Shaping a minibinder against a Prevotella maintenance system killer protein

A phenylalanine stood out from a strand of the target, a maintenance system killer protein from Prevotella, with aliphatic side chains and the tail of the chain nearby. A helical minibinder of 83 residues was modelled against this surface and varied by substitution. All structures, and every rise or fall in binding, came from computation and not from experiment.

Target sequence: MKQQVKSAIHLKDVQLFLDECQRKRERVWITALTSKGEIHQYDGWLVQSSHWRAGTHDFLNPVSRQIRKVRDVLIFSINGHPVYI

Starting binder: QRRREREERAAREAAFEELFARFGGPAYSELPESVRRRHRQALAALIPGASSSEFFSGLRRSARRMPDPELARLLLELVARLQ

A model of the two together, with the target as the first chain:
Amino acid sequence: MKQQVKSAIHLKDVQLFLDECQRKRERVWITALTSKGEIHQYDGWLVQSSHWRAGTHDFLNPVSRQIRKVRDVLIFSINGHPVYI
Amino acid sequence: QRRREREERAAREAAFEELFARFGGPAYSELPESVRRRHRQALAALIPGASSSEFFSGLRRSARRMPDPELARLLLELVARLQ
């Protein structure tokens, strides 16, 4: 089992990572903060759309079909890897 | 006036550090201190339009919804300490 010290994701790489997940239709596990201070977990969601100018992504819950917009800078982690600037 | 704004920003920086240490995954605390400091400073600057009151109210709402009671206590303690 690999040590995760060097597995963090720089914010500049988040868009590429999530765009690849969207293309491959891979589920993602994301914990993020809203601008209103709410913590939300998106466990096993799909990447619905990317909004590069806004720096956001929309995620789709494949069971409930709920769609939520997340600001990339407020993502704590993707698939257990911390996001940093 | 500017002193109040600096105190509110510093509180957001402290909150982001603790939130990322808890929710960012096991590798966050292993990042160099300079990287973590730059990160929390950048985040604290990105939400200056939201009042600290609204931000901490959101953390309280998250604590009420948190199924893990240890995480709920962490969030409430953070709000009480930093607000």
């Amino acid at each position: 089992m690999k040590q995760q010290v060097k597995s963090a994701i720089h914010l500049k790489d988040v868009q590429l990572f999530l765009d690849e997940c969207q293309r491959k239709r891979e589920r993602v596990w994301i914990t993020a903060l809203t601008s209103k201070g709410e913590i939300h977990q998106y466990d096993g969601w799909l990447v619905q759309s990317s909004h590069w100018r806004a720096g956001t992504h929309d995620f789709l819950n494949p069971v409930s079909r709920q769609i939520r917009k997340v600001r990339d800078v407020l993502i704590f982690s993707i698939n257990g890897h911390p996001v940093y600037i | 006036q500017r002193r109040r704004e600096r105190e509110e920003r510093a509180a957001r920086e402290a909150a982001f550090e603790e939130l990322f240490a808890r929710f960012g995954g096991p590798a966050y605390s292993e990042l160099p201190e300079s990287v973590r400091r730059r990160h929390r400073q950048a985040l604290a600057a990105l939400i200056p339009g939201a009042s600290s009151s609204e931000f901490f109210s959101g953390l309280r709402r998250s604590a009420r919804r948190m199924p893990d009671p240890e995480l709920a206590r962490l969030l409430l303690e953070l709000v009480a300490r930093l607000q």

That phenylalanine was the target's Phe76, and the binder's first helix lay against it. The short second helix met the target's Pro82, the third covered Val73, Tyr84 and Ile85, and the fourth ran along Lys36 to Ile39. Every substitution was made in the binder, on the best design so far, which at first was the starting design.

The first mutant had tyrosine in place of His39, a third-helix residue that packed against the target's Tyr84 and Ile85. Computed binding went down, and the mutant could not be placed on the target with confidence. The longer phenol side chain may have been too much for the space beside the target's tail.

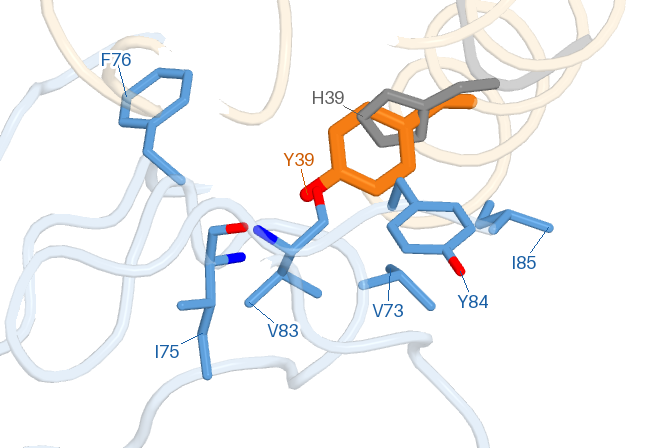
Tyrosine in place of His39, overlaid on the earlier pose near the target's Tyr84 and Ile85, with the old side chain gray, the new one orange and target residues blue. The close-ups each come from a single predicted structure, whose polar contacts are dashed; the text goes by what most predictions agree on, which may be fewer bonds.

The next mutant combined alanine in place of Gly24 with leucine in place of Pro48. Gly24, in the first helix, only grazed the target around Phe76 and Pro82, while Pro48, in the third, had no lasting contact. Computed binding rose sharply, and this became the best design so far. Ala24 packed against the target's Pro82, and Leu48 still had no partner. The binder's Ile47 also reached the target's Leu33, although contacts made by its Leu19, Leu43 and Ser62 were lost. A methyl group may have filled a small gap, and both substitutions could have steadied their helices, but their shares of the gain could not be separated.

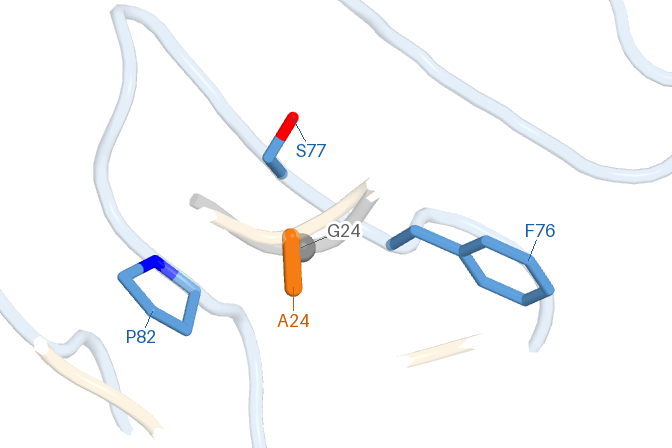
Alanine in place of Gly24, with the target's Phe76, Ser77 and Pro82.

Lysine was then put in place of Arg65, a fourth-helix residue that now only brushed the target's Glu38. Computed binding held about level, and arginine was retained. Lys65 found no regular partner, and the binder's Glu54 left the target's Lys36. Exchanging one positive side chain for another probably mattered little at so loose a contact.

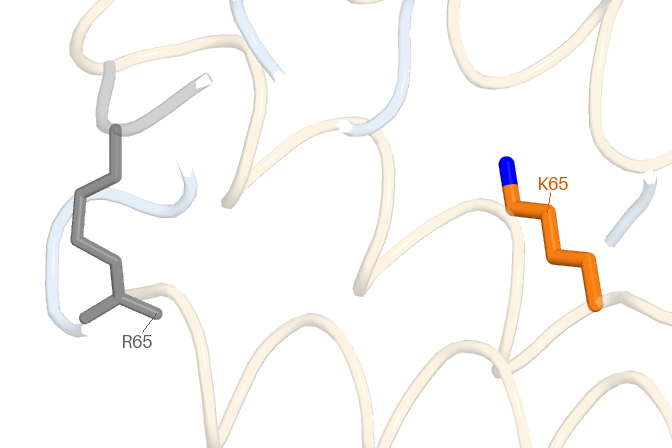
Lysine in place of Arg65, with the old binder overlaid on the new pose and no target residue near enough to draw.

Another mutant carried proline in place of Ala24, the residue resting on the target's Pro82. Computed binding fell steeply, leaving no reliable pose. Proline lacks the amide hydrogen used in helical hydrogen bonds and restricts the backbone, so it may have distorted this end of the helix.

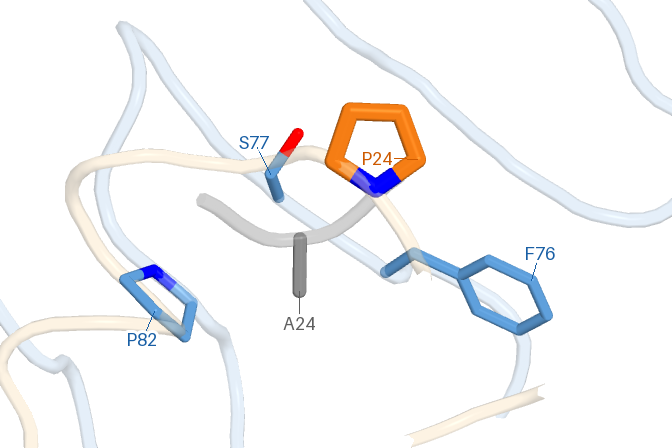
Proline in place of Ala24, overlaid on the earlier pose by the target's Phe76, Ser77 and Pro82.

In the third helix, tyrosine went in place of Leu43, which lightly touched the target's Phe76 and Ile85. The result was a large drop in computed binding and an uncertain placement. Light contact evidently did not mean spare room, and the site may have needed leucine's particular shape.

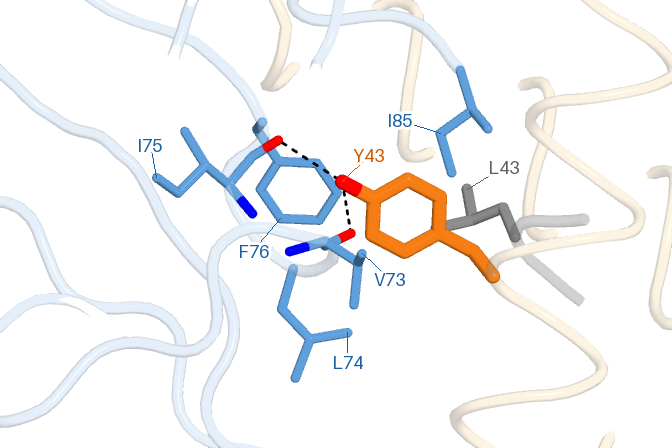
Tyrosine in place of Leu43, among the target's Val73, Phe76 and Ile85.

Two fourth-helix substitutions came together, methionine in place of Phe55 and leucine in place of Arg61. Phe55 lay against the target's Leu33, Ser35 and Gly37, and Arg61 formed a salt bridge with its Glu38. Computed binding went far down, with no convincing pose. The mutant had given up both a flat ring and a charge pair, and either loss could have been responsible.

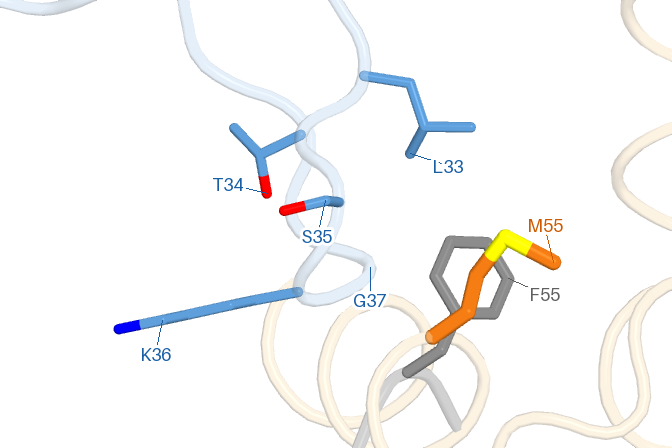
Methionine in place of Phe55, overlaid on the earlier pose beside the target's Leu33 to Gly37.

In the first helix, isoleucine was tried in place of Phe23, which packed on the target's Thr31 and Ile39. Computed binding went up, making this the best design so far. Ile23 kept both partners and added the target's Phe76. The binder's Ala24 also reached Phe76, and its Ser62 regained a hydrogen bond to the backbone of the target's Ile39. The smaller, branched side chain probably let the helix settle more snugly against the strands.

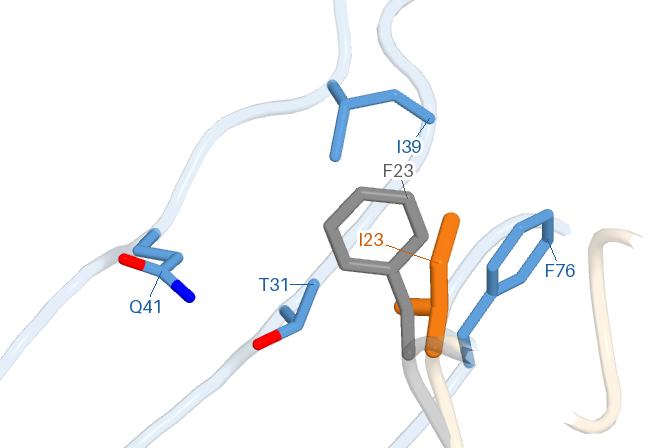
Isoleucine in place of Phe23, with the target's Thr31, Ile39 and Phe76.

The following mutant had alanine in place of Phe55, whose ring still covered the target's Leu33, Ser35 and Gly37. Computed binding dropped heavily, and no pose could be trusted. Glycine leaves the backbone open for a flat ring to lie on, and a methyl group presumably could not cover that patch. With Arg61 untouched, this mutant showed that Phe55 mattered in its own right.

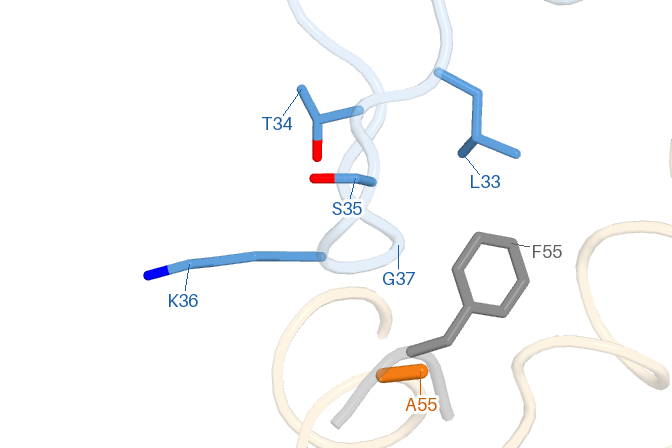
Alanine in place of Phe55, beside the target's Leu33, Ser35 and Gly37.

Methionine was next put in place of Leu43, which by now packed against the target's Phe76. Computed binding declined sharply. Met43 nevertheless touched both Phe76 and Ile85, and the binder's Leu31 reached the target's Val5. Meanwhile Ala24 lost Phe76, and the binder's His39 moved its hydrogen bond from the backbone of the target's Ile85 to that of Val83. Together with the tyrosine result, this suggested that side chains longer than leucine disturbed the neighbouring fit.

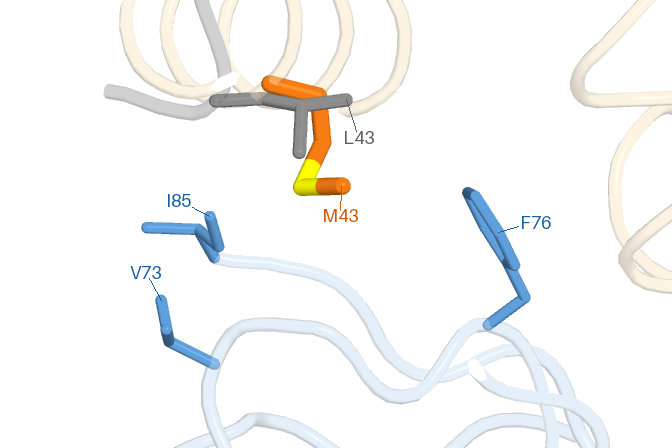
Methionine in place of Leu43, with the target's Val73, Phe76 and Ile85.

One helical turn further on, leucine went in place of Ile47, which packed on the target's Leu33. Computed binding rose, and the mutant took over as the best design so far. Leu47 kept the same partner, the binder's Arg38 gained a hydrogen bond to the backbone of the target's Ile85, and Phe55 lost touch with the target's Ser35. Leucine branches farther from the backbone and suits helices better than isoleucine, which may have eased the seating of the third helix.

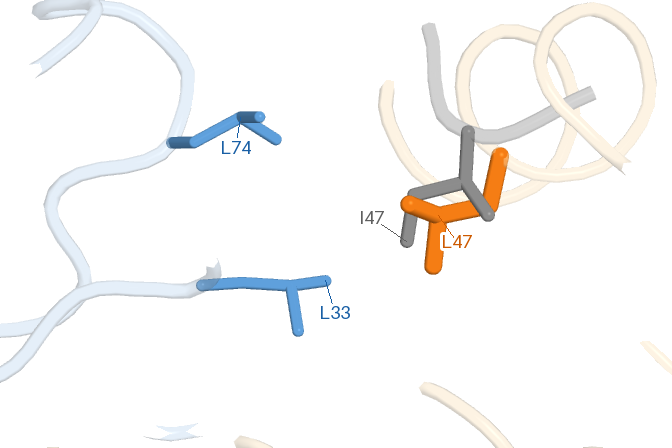
Leucine in place of Ile47, with the target's Leu33 and Leu74.

Valine was then tested in place of His39, which packed on the target's Tyr84 and hydrogen-bonded to the backbone of its Ile85. A large fall in computed binding followed, and the pose became doubtful. Valine could not make that bond. Since the larger tyrosine had also fared worse, the position seemed to need histidine's combination of modest size and a polar ring.

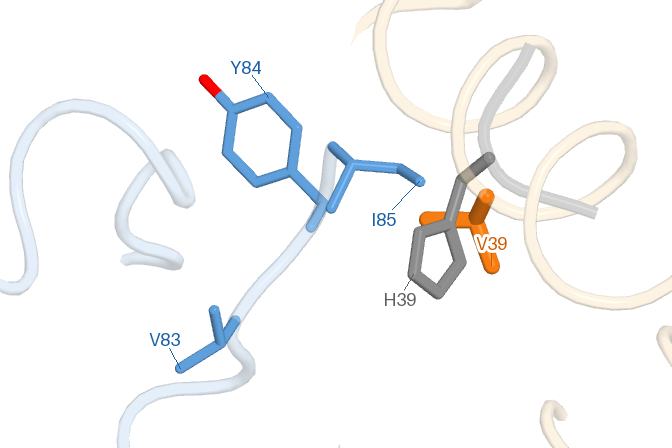
Valine in place of His39, overlaid on the earlier pose by the target's Val83, Tyr84 and Ile85.

A double mutant again had valine in place of His39, along with glycine in place of Leu47, altering the residues that met the target's tail and its Leu33. Computed binding went down steeply, without a dependable pose. Glycine removed a nonpolar contact and might have loosened the helix, but valine alone had caused a large fall, so glycine's effect remained unknown.

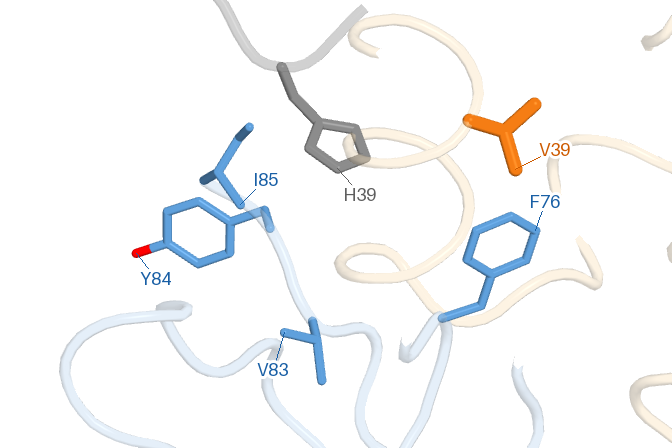
Valine in place of His39 in the double mutant, overlaid on the earlier pose near the target's Phe76, Tyr84 and Ile85.

Also in the third helix, tyrosine was put in place of Leu46, which rested on the target's Val73. Computed binding fell a long way. Yet Tyr46 touched both Val73 and Leu74, while the binder's Tyr28 reached the target's Tyr84 and Phe55 recovered the target's Ser35. These added contacts did not explain the loss.

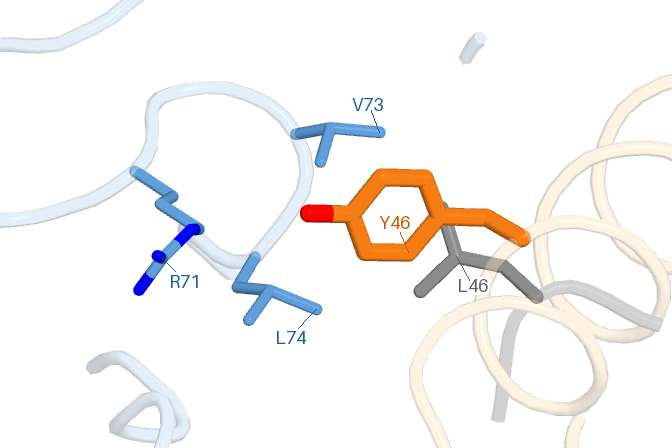
Tyrosine in place of Leu46, with the target's Arg71, Val73 and Leu74.

Tryptophan in place of Phe20 changed a first-helix ring that packed against the target's Phe76. Computed binding was much reduced, and the binder's position was unresolved. The broader indole may have crowded the closely packed side chains around Phe76.

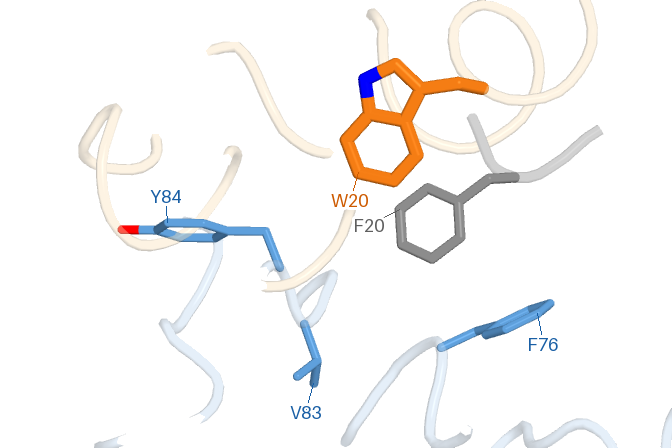
Tryptophan in place of Phe20, overlaid on the earlier pose near the target's Phe76, Val83 and Tyr84.

In the fourth helix, valine went in place of Gly58, which skimmed the target's Lys36, Gly37 and Glu38. Computed binding plunged, and no credible pose emerged. The helix passed close to the target's backbone here, so a branched side chain probably held the two chains apart.

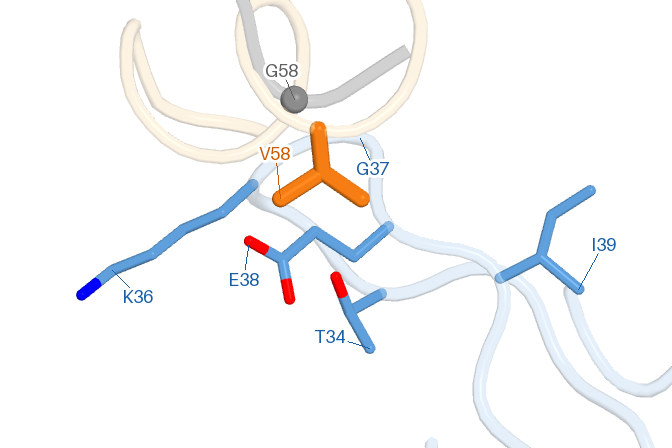
Valine in place of Gly58, overlaid on the earlier pose along the target's Lys36, Gly37 and Glu38.

The next substitution was tyrosine in place of Arg38, the third-helix residue that hydrogen-bonded to the backbone of the target's Ile85. Computed binding went down markedly, and the placement was unreliable. Tyrosine lacks arginine's flexible reach and positive charge, both of which may have suited the carboxyl end of the modelled target chain.

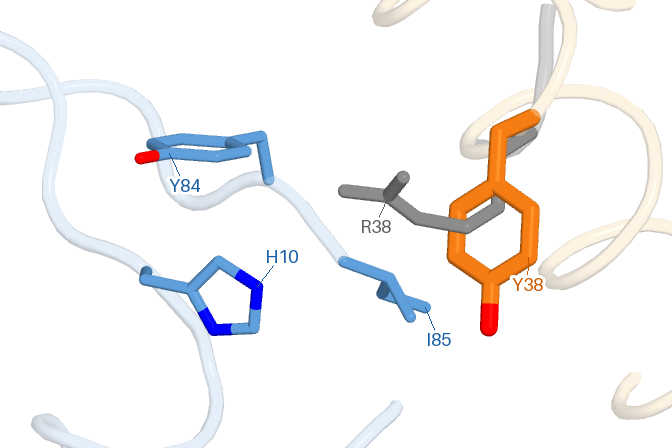
Tyrosine in place of Arg38, with the target's His10, Tyr84 and Ile85.

In the second helix, leucine was put in place of Tyr28, which packed on the target's Pro82. This brought a steep decline in computed binding and no settled pose. Aromatic faces pack well against proline rings, and leucine probably could not reproduce that fit.

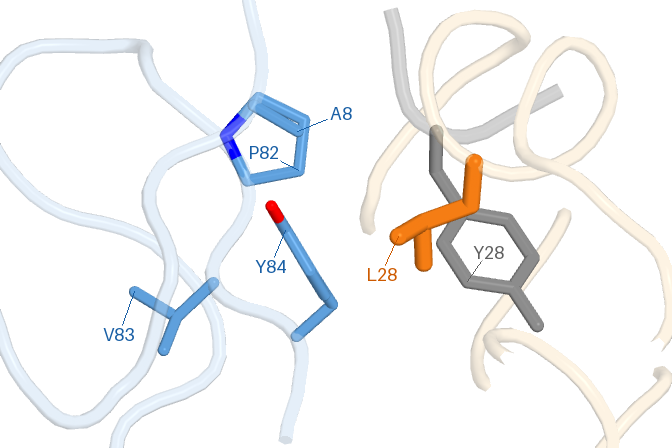
Leucine in place of Tyr28, near the target's Pro82, Val83 and Tyr84.

Serine in place of Glu54 altered a fourth-helix residue that lay against the target's Lys36. Computed binding sank substantially. Ser54 scarcely reached the lysine, and the binder's Ile23 lost the target's Ile39. Glutamate's length, and perhaps its opposite charge, had probably helped hold this edge of the interface.

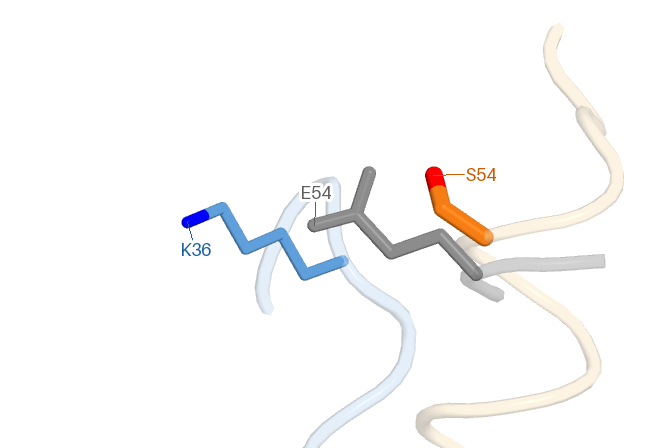
Serine in place of Glu54, beside the target's Lys36.

Tryptophan was also tried in place of Ala24, which now touched the target's Phe76 and Pro82. Computed binding went far down, and the mutant had no well-defined pose. A gap that suited a methyl group was probably much too small for an indole.

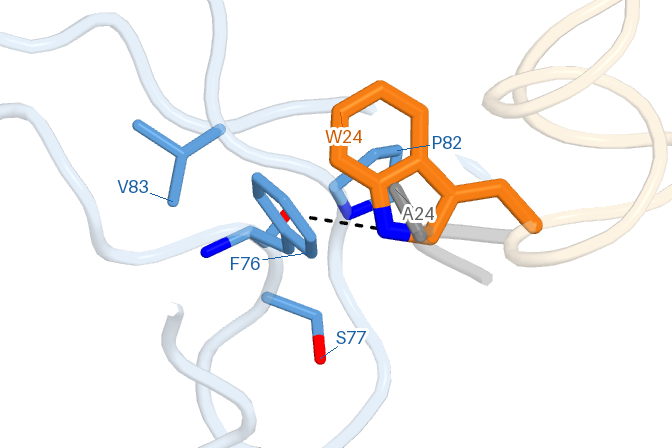
Tryptophan in place of Ala24, with the target's Phe76, Ser77 and Pro82.

The best design overall carried isoleucine in place of Phe23, alanine in place of Gly24, leucine in place of Ile47 and leucine in place of Pro48. Its computed binding was far above that of the starting design, and its interface was predicted with confidence.

Final binder: QRRREREERAAREAAFEELFARIAGPAYSELPESVRRRHRQALAALLLGASSSEFFSGLRRSARRMPDPELARLLLELVARLQ

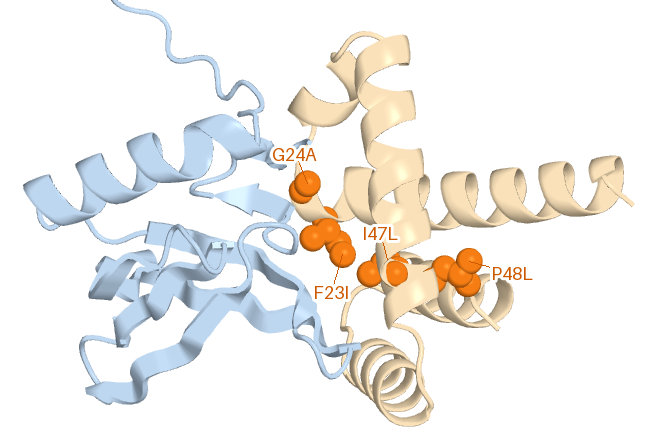
The final complex, with the target pale blue, the binder pale orange and the side chains that differ from the start as orange spheres.

For this target, the predictions favored closely fitted nonpolar side chains around Phe76 and Pro82: phenylalanine at binder position 20, isoleucine at 23, a small alanine at 24 and an aromatic ring at 28. Along the third helix they favored leucines at 43, 46 and 47, facing the target's Ile85, Val73 and Leu33, with Arg38 and His39 hydrogen-bonding to the backbone of the target's tail. In the fourth helix they favored Glu54 against the target's Lys36, Phe55 over its Leu33 and Gly37, and glycine at 58 where the backbones approached. The binder's Arg61 and Arg65 paired with the target's Glu38 in the final model, though Arg61 was never tested alone and lysine served about as well at 65.

The predictions argued against extra bulk at binder positions 20, 24, 43, 46 and 58, against proline at 24, and against giving up the rings at 28 and 55 or the polar side chains at 38, 39 and 54. They favored small adjustments of shape over larger side chains, even when those touched more of the target.